A binder for this site on the BMC domain of PduK, a microcompartment shell protein of Salmonella typhimurium, faces a mixed chemical problem. The surface is mostly helical, with aromatic and aliphatic side chains that invite burial beside polar and charged groups that need water or a partner.

Target sequence: SLGLLEVCGLALAISCADIMAKSASITLLALEKTNGSGWMVIKITGDVASVQAAITTGAHFAEQWNGLVAHKVIARPGEGILLAET

Starting antibody Fv: VH: EVQLVQSGAEVKKPGSSVKVSCKASGYTFTDTPTHWVRQAPGQGLEWIGEIYPPLDMKKYNQKFKDRATLTVDKSTSTAYMELSSLRSEDTAVYYCARLDYGSGIFGLDVWGQGTLVTVSS VL: DIQMTQSPSSVSASVGDRVTITCKASQSVDDWLAWYQQKPGKSPKLLIYKTGNLASGVPSRFSDSGSGTDFTLTISSLQPEDFATYFCQQDYSKSTTFGGGTKVEIK

Backbone model:
């Protein structure tokens, strides 16, 4: 599974990534800056239950501090999606 | 052992300020939100605010926004709550408590012992 | 702010009784709800968090259920150490709020 969490600002993104990695069995794939907005996308992988738990936790934390932009879990990502994000 | 140890009871006059300390041990204080909650005699729990040290970010209950100040001293793992312009209605037990999302516990799992603040003339 | 309304405000019960406490949120809090126990002169103790998750060391006679706005805490067989005040708390919104409390008293 692939988890995506988009948040406002690098500092919040690092906090969310740390919290997700500590609270669930997931692998951090990427922490990427989006164009011009200061928004960051955190990408994680793992089994579907772990990815869902991590994204739920990370999104909640980001919302608590007014920085949640978007989130999504793709249970069975297509082959090309993971390569495009390297 | 995970602990939060608070400063001792205080007696204050109306119009003054109080600063309650909350010293953490047994966990990574600097990565963890700390909440402040009070309880007037015979009453329920009232949230004052939250501080998150890594971002130096603070949230306050609107009721206390103009009078409460939350700070931390990272070097001593100590959180502080200051309440100014005290009134008799501020007489309460003040608690600190931690929220550790990183442990997967989505509730206030460790509380300080409480600090009684009495405001009287 | 999300208002949390607990009922009843108190209940008299005997050891062995099943006790149910309700908590109603003014708007959905999904499952971001916690329950606390508080004995006189003591700090609150976390019992259950994120609806359905029993905190470490809490006896299995404690359980909860609900989602959205309506939640219950159940003590399946009341023990002498369970006489206390119980609070619900939502952590869904940016400003967390507590219910008014339910005092469980010996009959």
């Amino acid at each position: 599974s692939l988890g995506l969490l988009e948040v406002c600002g690098l500092a919040l993104a690092i906090s969310c990534a740390d919290i997700m990695a500590k609270s669930a069995s997931i692998t951090l794939l990427a922490l990427e800056k989006t164009n011009g907005s200061g928004w960051m996308v955190i990408k994680i992988t793992g089994d579907v239950a772990s990815v869902q738990a991590a994204i739920t936790t990370g999104a909640h934390f980001a919302e608590q501090w007014n920085g949640l932009v978007a989130h999504k879990v793709i249970a069975r990502p297509g082959e090309g999606i993971l390569l495009a994000e390297t | 052992e995970v602990q939060l140890v608070q400063s001792g009871a205080e007696v204050k006059k109306p119009g003054s300020s109080v600063k309650v300390s909350c010293k953490a041990s047994g966990y990574t204080f600097t990565d963890t939100p700390t909440h402040w909650v009070r309880q007037a005699p015979g009453q329920g729990l009232e949230w004052i605010g939250e501080i998150y040290p890594p971002l130096d970010m603070k949230k306050y209950n609107q009721k206390f926004k103009d009078r409460a100040t939350l700070t931390v001293d990272k070097s001593t793992s100590t959180a502080y709550m200051e309440l100014s312009s005290l009134r008799s209605e501020d007489t309460a037990v003040y608690y600190c408590a931690r929220l550790d999302y990183g442990s997967g516990i989505f509730g206030l799992d460790v509380w300080g012992q409480g600090t009684l603040v009495t405001v009287s003339s | 702010d999300i208002q949390m309304t607990q009922s009843p405000s108190s209940v008299s019960a005997s050891v062995g009784d099943r006790v149910t406490i309700t908590c109603k949120a003014s708007q959905s809090v999904d499952d971001w709800l916690a329950w606390y126990q508080q004995k006189p002169g003591k700090s609150p103790k976390l019992l259950i968090y994120k609806t359905g998750n029993l905190a470490s060391g809490v006896p299995s006679r404690f359980s909860d259920s609900g989602s959205g706005t309506d939640f219950t805490l159940t003590i399946s067989s009341l023990q002498p150490e369970d006489f206390a005040t119980y609070f619900c708390q939502q952590d869904y919104s940016k400003s967390t709020t507590f219910g008014g409390g339910t005092k469980v008293e010996i009959k």

Every structure and outcome here is a computed prediction, and none is measured. Binder residues carry H: or L: for the heavy or light chain, target residues have no prefix, and numbering is sequential along each chain. Each design is made from, and compared with, the best so far, called the incumbent.

## Design 1

Q: What does H:Pro33Ser do in CDR-H1?

A: It is predicted to strengthen binding and is carried forward. Proline grazes Phe61 and serine only grazes Trp65, so the benefit may be indirect. H:Tyr101 gains contact with Ile19 and a hydrogen bond to Trp65, while H:Leu55 replaces H:Tyr52 against Ser15.

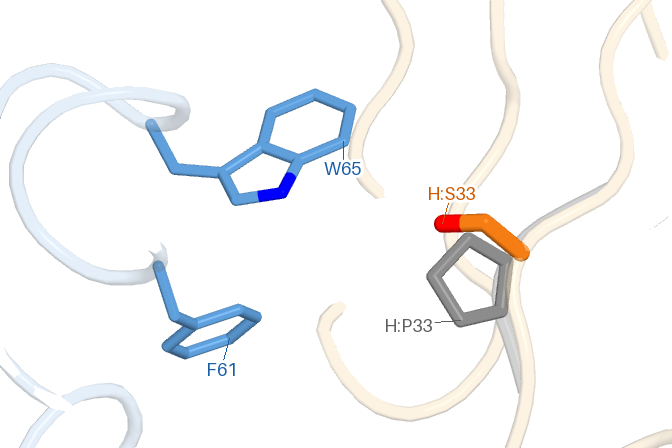
H:Pro33Ser near Phe61 and Trp65, with the old side chain gray, the new one orange and target residues blue. In every panel, a dashed line is a polar contact in that particular model; the text counts only contacts that most of the models share.

## Design 2

Q: How does H:Tyr101Met/H:Gly102Leu/H:Phe106Gly fare in CDR-H3?

A: It is a large predicted loss, and the incumbent stays. Methionine keeps the tyrosine's contact with Ile19 but loses Phe61 and the bond to Trp65. H:102 gives up its backbone bond to Ser23, and H:106 leaves Thr57 and His60. Removing two aromatic rings plausibly costs much, though no mutation is isolated.

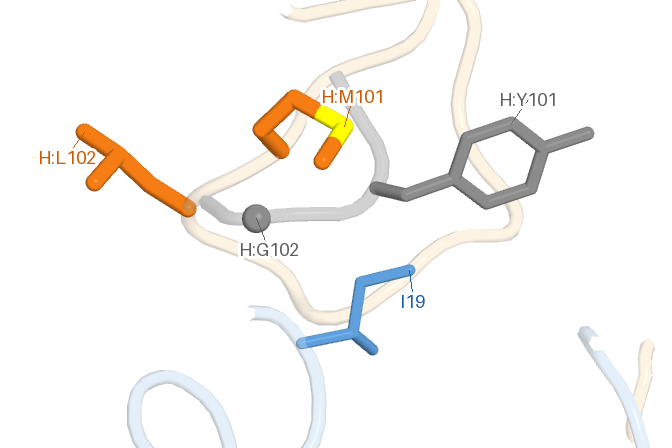
H:Tyr101Met/H:Gly102Leu near Ile19, with the old binder laid onto the new pose.

## Design 3

Q: What follows from H:Pro54Gln/H:Leu55Phe/L:Lys50Ser?

A: The design is expected to be a weaker binder and is dropped. In CDR-H2, glutamine gains a hydrogen bond to Ser15, while phenylalanine keeps Ala11 but trades Leu12 and Ser15 for Ile14. L:50 loses a faint touch on Thr56, and the salt bridge from L:Lys94 to Glu63 disappears. The cost cannot be assigned to one mutation.

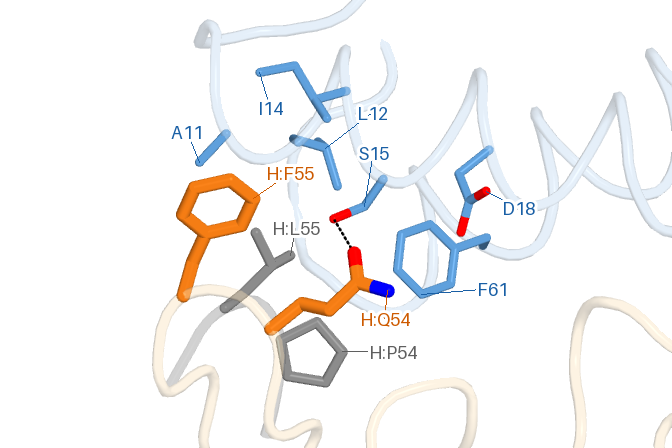
H:Pro54Gln/H:Leu55Phe with Ala11, Leu12, Ile14 and Ser15.

## Design 4

Q: What is the effect of H:Tyr52Leu in CDR-H2?

A: It is predicted to be damaging, so tyrosine stays. Both residues lie against Phe61 and Trp65, so the contacts do not explain the difference. A broad, flat ring may simply fit this aromatic pair better.

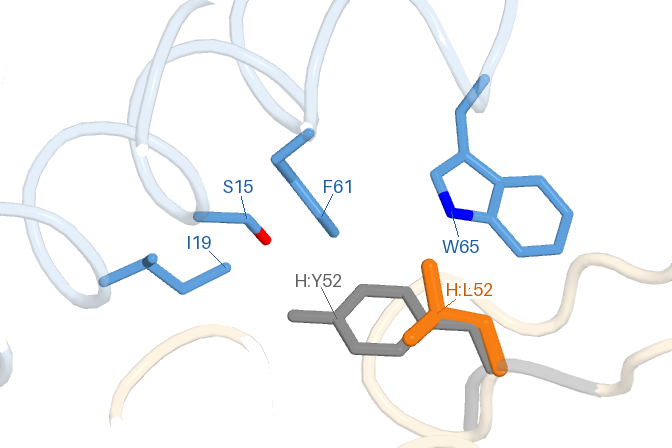
H:Tyr52Leu among Ser15, Ile19, Phe61 and Trp65.

## Design 5

Q: What happens when H:Tyr101Phe removes a hydroxyl?

A: The mutation is predicted to be tolerated, with no clear change, and is not adopted. The hydrogen bond to Trp65 goes, but the ring keeps Ile19 and Phe61 and adds Thr57 and His60. This suggests that the ring matters more than its hydroxyl.

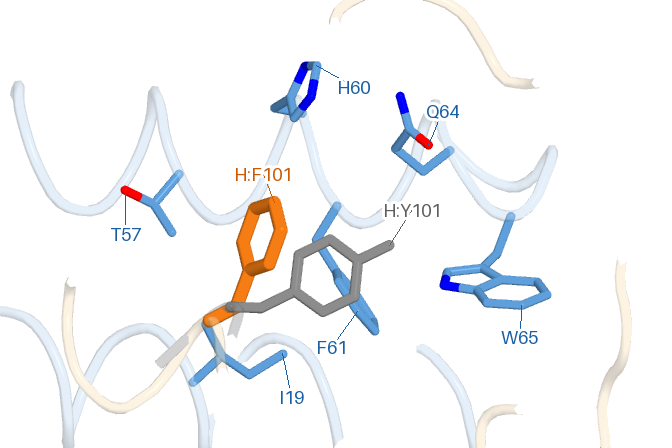
H:Tyr101Phe with Ile19, Thr57, His60, Phe61 and Trp65.

## Design 6

Q: How does H:Leu55Lys/H:Gly102Trp/L:Lys94Asn compare?

A: It is less likely to bind, by the model, and is set aside. Lysine at H:55 abandons the nonpolar Ala11 and Leu12. Tryptophan exchanges glycine's backbone bond to Ser23 for contact with Ile19, Lys22 and Ser23. Asparagine at L:94 still bonds to Asn66 but cannot form the salt bridge to Glu63. Any of these could contribute.

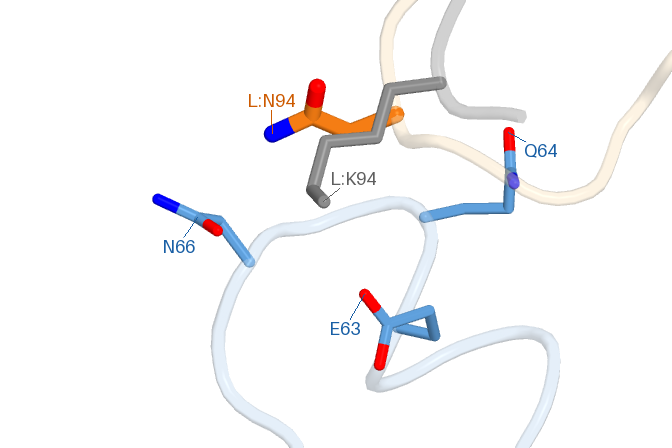
L:Lys94Asn beside Glu63, Gln64 and Asn66.

## Design 7

Q: What comes of H:Lys58Ser/H:Leu99Tyr/H:Gly102Ala?

A: It is a predicted gain and becomes the incumbent. Leucine at H:99 has no lasting target contact, whereas the longer tyrosine hydrogen-bonds to His60. Alanine trades the backbone bond to Ser23 for contact with Ile19 and Lys22, and H:Tyr101 adds His60 and Gln64. H:58 only brushes Trp65 either way. A closer CDR-H3 fit is plausible, but the mutations share the credit.

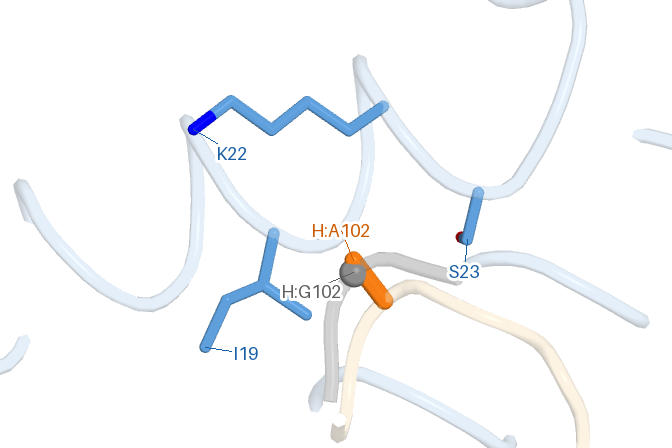
H:Gly102Ala beside Ile19, Lys22 and Ser23.

## Design 8

Q: What does H:Leu55Met/L:Trp32Thr/L:Asp91Leu change?

A: Predicted binding is about the same, and the incumbent stays. Methionine covers Ala11, Leu12 and Ser15 as leucine does. Threonine gives up most of tryptophan's contact with Thr56 and His60, and L:91 swaps a hydrogen bond to His60 for a backbone bond to Gln64. H:Tyr99 settles against His60, perhaps compensating.

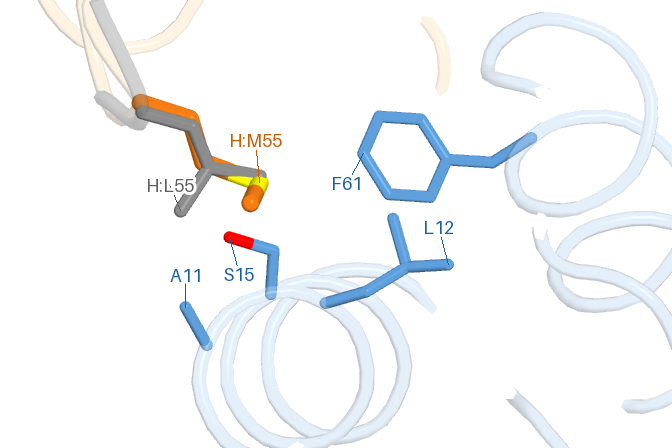
H:Leu55Met with Ala11, Leu12, Ser15 and Phe61.

## Design 9

Q: Where does H:Tyr52Leu/H:Ser58Tyr/H:Tyr101Leu lead?

A: It is predicted to weaken binding greatly and is discarded. Leucine at H:101 keeps Ile19 and Phe61 but loses His60, Gln64 and the bond to Trp65, and H:Tyr99 loses its bond to His60. Contacts at H:52 and H:58 are unchanged. H:Tyr52Leu is already unfavorable alone, and losing a second ring probably adds to the cost.

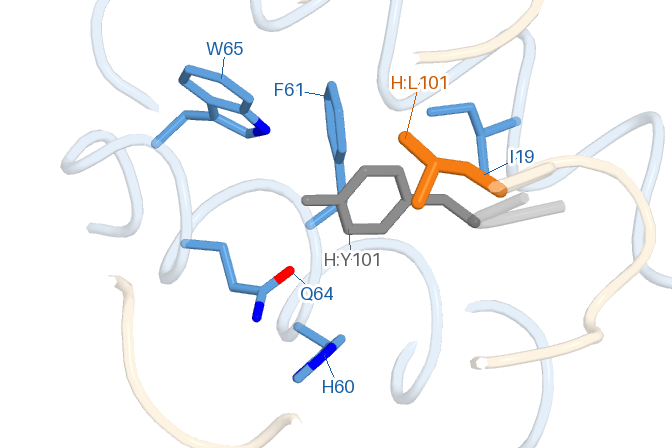
H:Tyr101Leu with Ile19, His60, Phe61, Gln64 and Trp65.

## Design 10

Q: How does H:Pro54Lys/L:Asp91Asn/L:Thr96Trp fare?

A: It is more likely to bind, by the model, and all three mutations are kept. Where proline skims Ser15, lysine forms a salt bridge with Asp18, although it also nears the like-charged Lys22. In CDR-L3, asparagine trades aspartate's bond to His60 for a backbone bond to Gln64. Tryptophan, whose ring NH is a donor, also bonds to Gln64, where threonine has no stable contact. Either region could supply the gain.

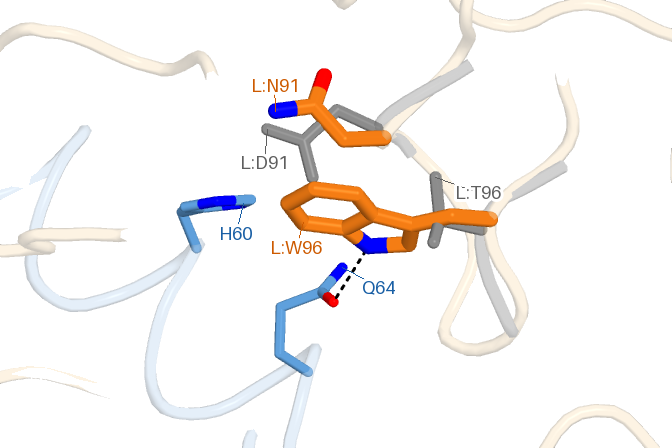
L:Asp91Asn/L:Thr96Trp near His60 and Gln64.

## Design 11

Q: What does H:Met57Leu do in CDR-H2?

A: It is predicted to be neutral, and methionine stays. Leucine remains against Trp65 but loses Leu12, and H:Phe106 loses Thr57. Nonpolar cover for Trp65 may be all this position needs.

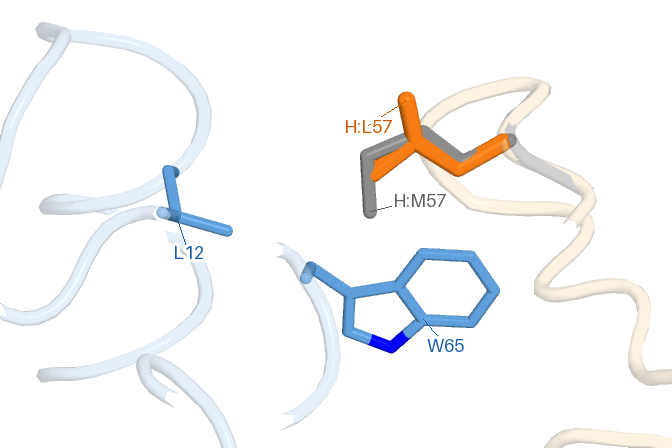
H:Met57Leu with Leu12 and Trp65.

## Design 12

Q: What happens when L:Lys94Ser removes a charge from CDR-L3?

A: Little change in binding is expected, and lysine is retained. Serine still meets Gln64 but loses the contact and hydrogen bond with Asn66, which therefore seem dispensable. In this incumbent, the lysine has no salt bridge to Glu63 to lose.

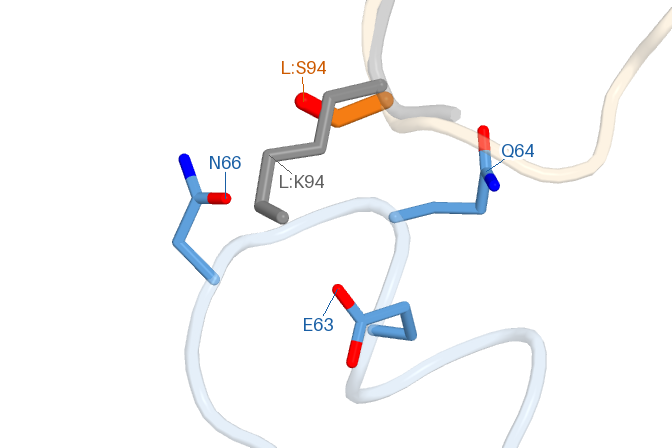
L:Lys94Ser beside Glu63, Gln64 and Asn66.

## Design 13

Q: What is the effect of H:Tyr52Val?

A: It is a slight predicted loss and is not kept. The short valine reaches Trp65 but not Phe61. H:Leu55 takes up Phe61 and leaves Ala11 and Leu12, which may partly fill one gap while opening another.

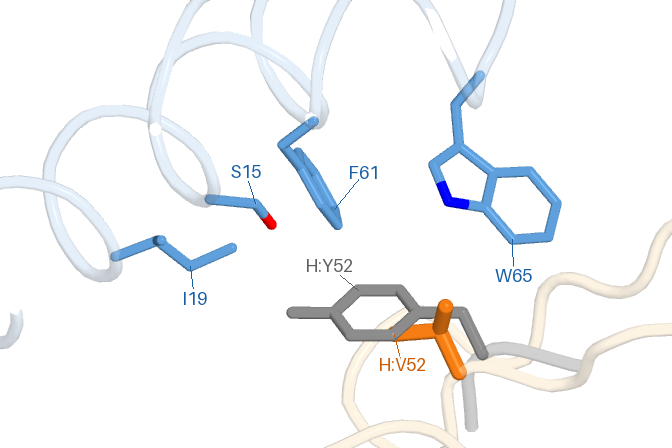
H:Tyr52Val among Ser15, Ile19, Phe61 and Trp65.

## Design 14

Q: What comes of enlarging a CDR-H3 side chain with H:Ala102Trp?

A: A weaker binder is expected, so alanine stays. Tryptophan adds Lys22 and Ser23 to the Ile19 contact, but H:Leu55 loses Ala11, Leu12 and Ser15. Bulk here may shift the binder enough to loosen CDR-H2.

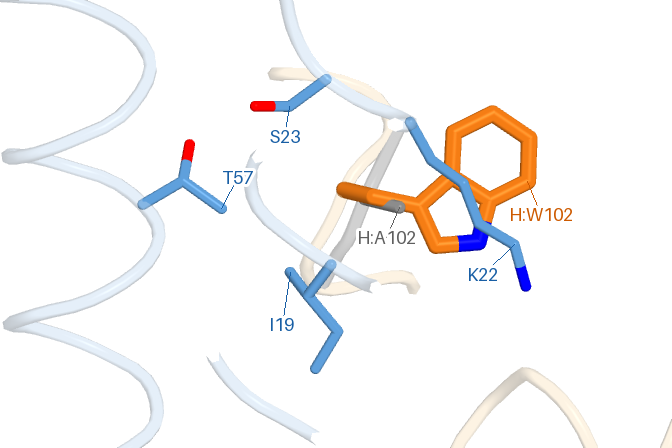
H:Ala102Trp with Ile19, Lys22, Ser23 and Thr57.

## Design 15

Q: How does H:Tyr52His/L:Trp32Leu/L:Trp96Thr compare?

A: The combination is predicted to be damaging and is dropped. Histidine keeps Phe61 and Trp65, but leucine at L:32 leaves Thr56 and only grazes His60, and threonine at L:96 loses the bond to Gln64. H:Tyr99 also lies less closely against His60. Since design 8 tolerates losing L:Trp32, that loss need not be the cause.

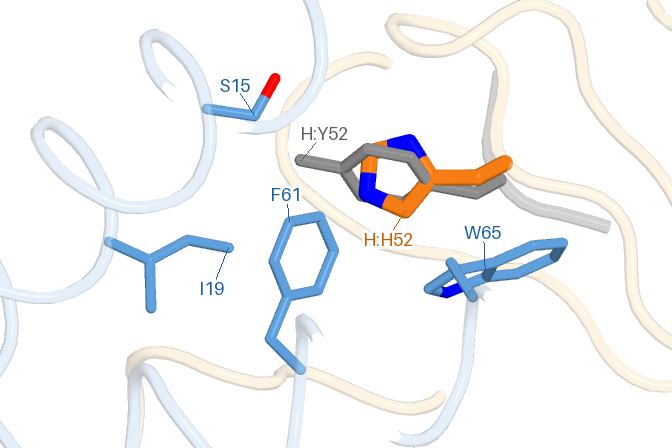
H:Tyr52His among Ser15, Ile19, Phe61 and Trp65.

## Design 16

Q: What follows from H:Ser58Ile/H:Lys59Trp/H:Ala102Thr?

A: It is predicted to weaken binding, and the incumbent stands. Tryptophan at H:59 stays against Trp65 but loses lysine's hydrogen bonds to the side chain and backbone of Gln64, while H:58 remains marginal. Threonine at H:102 adds Lys22 and Ser23, and H:Leu55 again leaves Ala11 and Leu12. Both lost bonds and added bulk may matter.

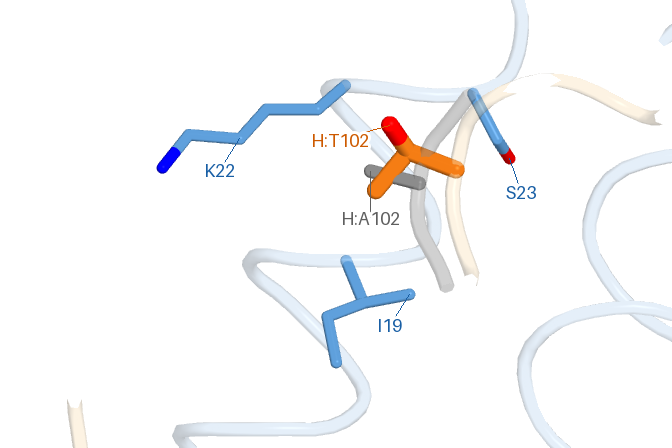
H:Ala102Thr beside Ile19, Lys22 and Ser23.

## Design 17

Q: What does H:Met57Leu/H:Phe106Leu/L:Asn91Ser do?

A: It is a predicted loss and is not adopted. Leucine at H:106 only skims Thr57 and His60, which phenylalanine covers. H:Met57Leu again loses Leu12 but is neutral alone, and serine preserves the backbone bond to Gln64. The missing ring is thus the likeliest cause, though it is not tested alone.

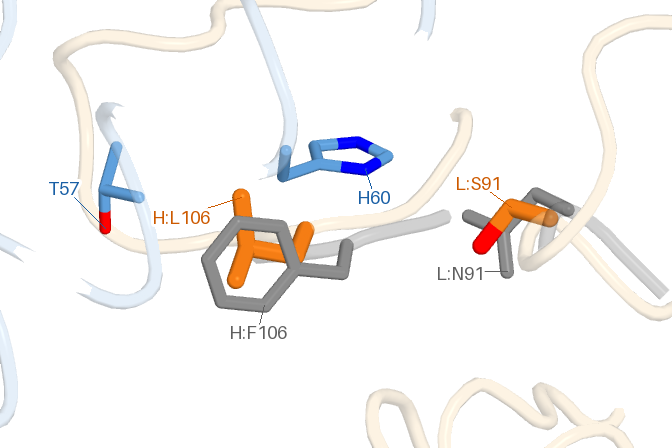
H:Phe106Leu/L:Asn91Ser near Thr57 and His60.

## What the target wants

Design 10 is the overall best and is predicted to bind far better than the start. It carries H:Pro33Ser/H:Pro54Lys/H:Lys58Ser/H:Leu99Tyr/H:Gly102Ala/L:Asp91Asn/L:Thr96Trp.

Final sequence: VH: EVQLVQSGAEVKKPGSSVKVSCKASGYTFTDTSTHWVRQAPGQGLEWIGEIYPKLDMSKYNQKFKDRATLTVDKSTSTAYMELSSLRSEDTAVYYCARYDYASGIFGLDVWGQGTLVTVSS VL: DIQMTQSPSSVSASVGDRVTITCKASQSVDDWLAWYQQKPGKSPKLLIYKTGNLASGVPSRFSDSGSGTDFTLTISSLQPEDFATYFCQQNYSKSWTFGGGTKVEIK

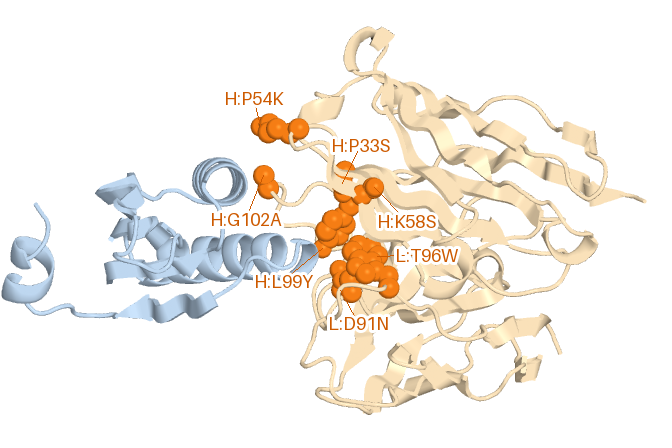
The final complex, with the target pale blue, the binder pale orange and side chains that differ from the start as orange spheres.

The predictions favor an aromatic core: tyrosine at H:52 against Phe61 and Trp65, tyrosine or phenylalanine at H:101 across Ile19 and Phe61, and probably phenylalanine at H:106 over Thr57 and His60. Around it they favor leucine or methionine at H:55 and H:57, serine at H:33 and a small alanine at H:102.

The favored polar partners are H:Tyr99 for His60, H:Lys54 for Asp18, and H:Lys59, L:Trp96 and the L:91 backbone for Gln64, although each is tested only alongside other mutations. The predictions argue against replacing the core rings with aliphatic side chains, and against bulk at H:102, where added contacts come with losses in CDR-H2.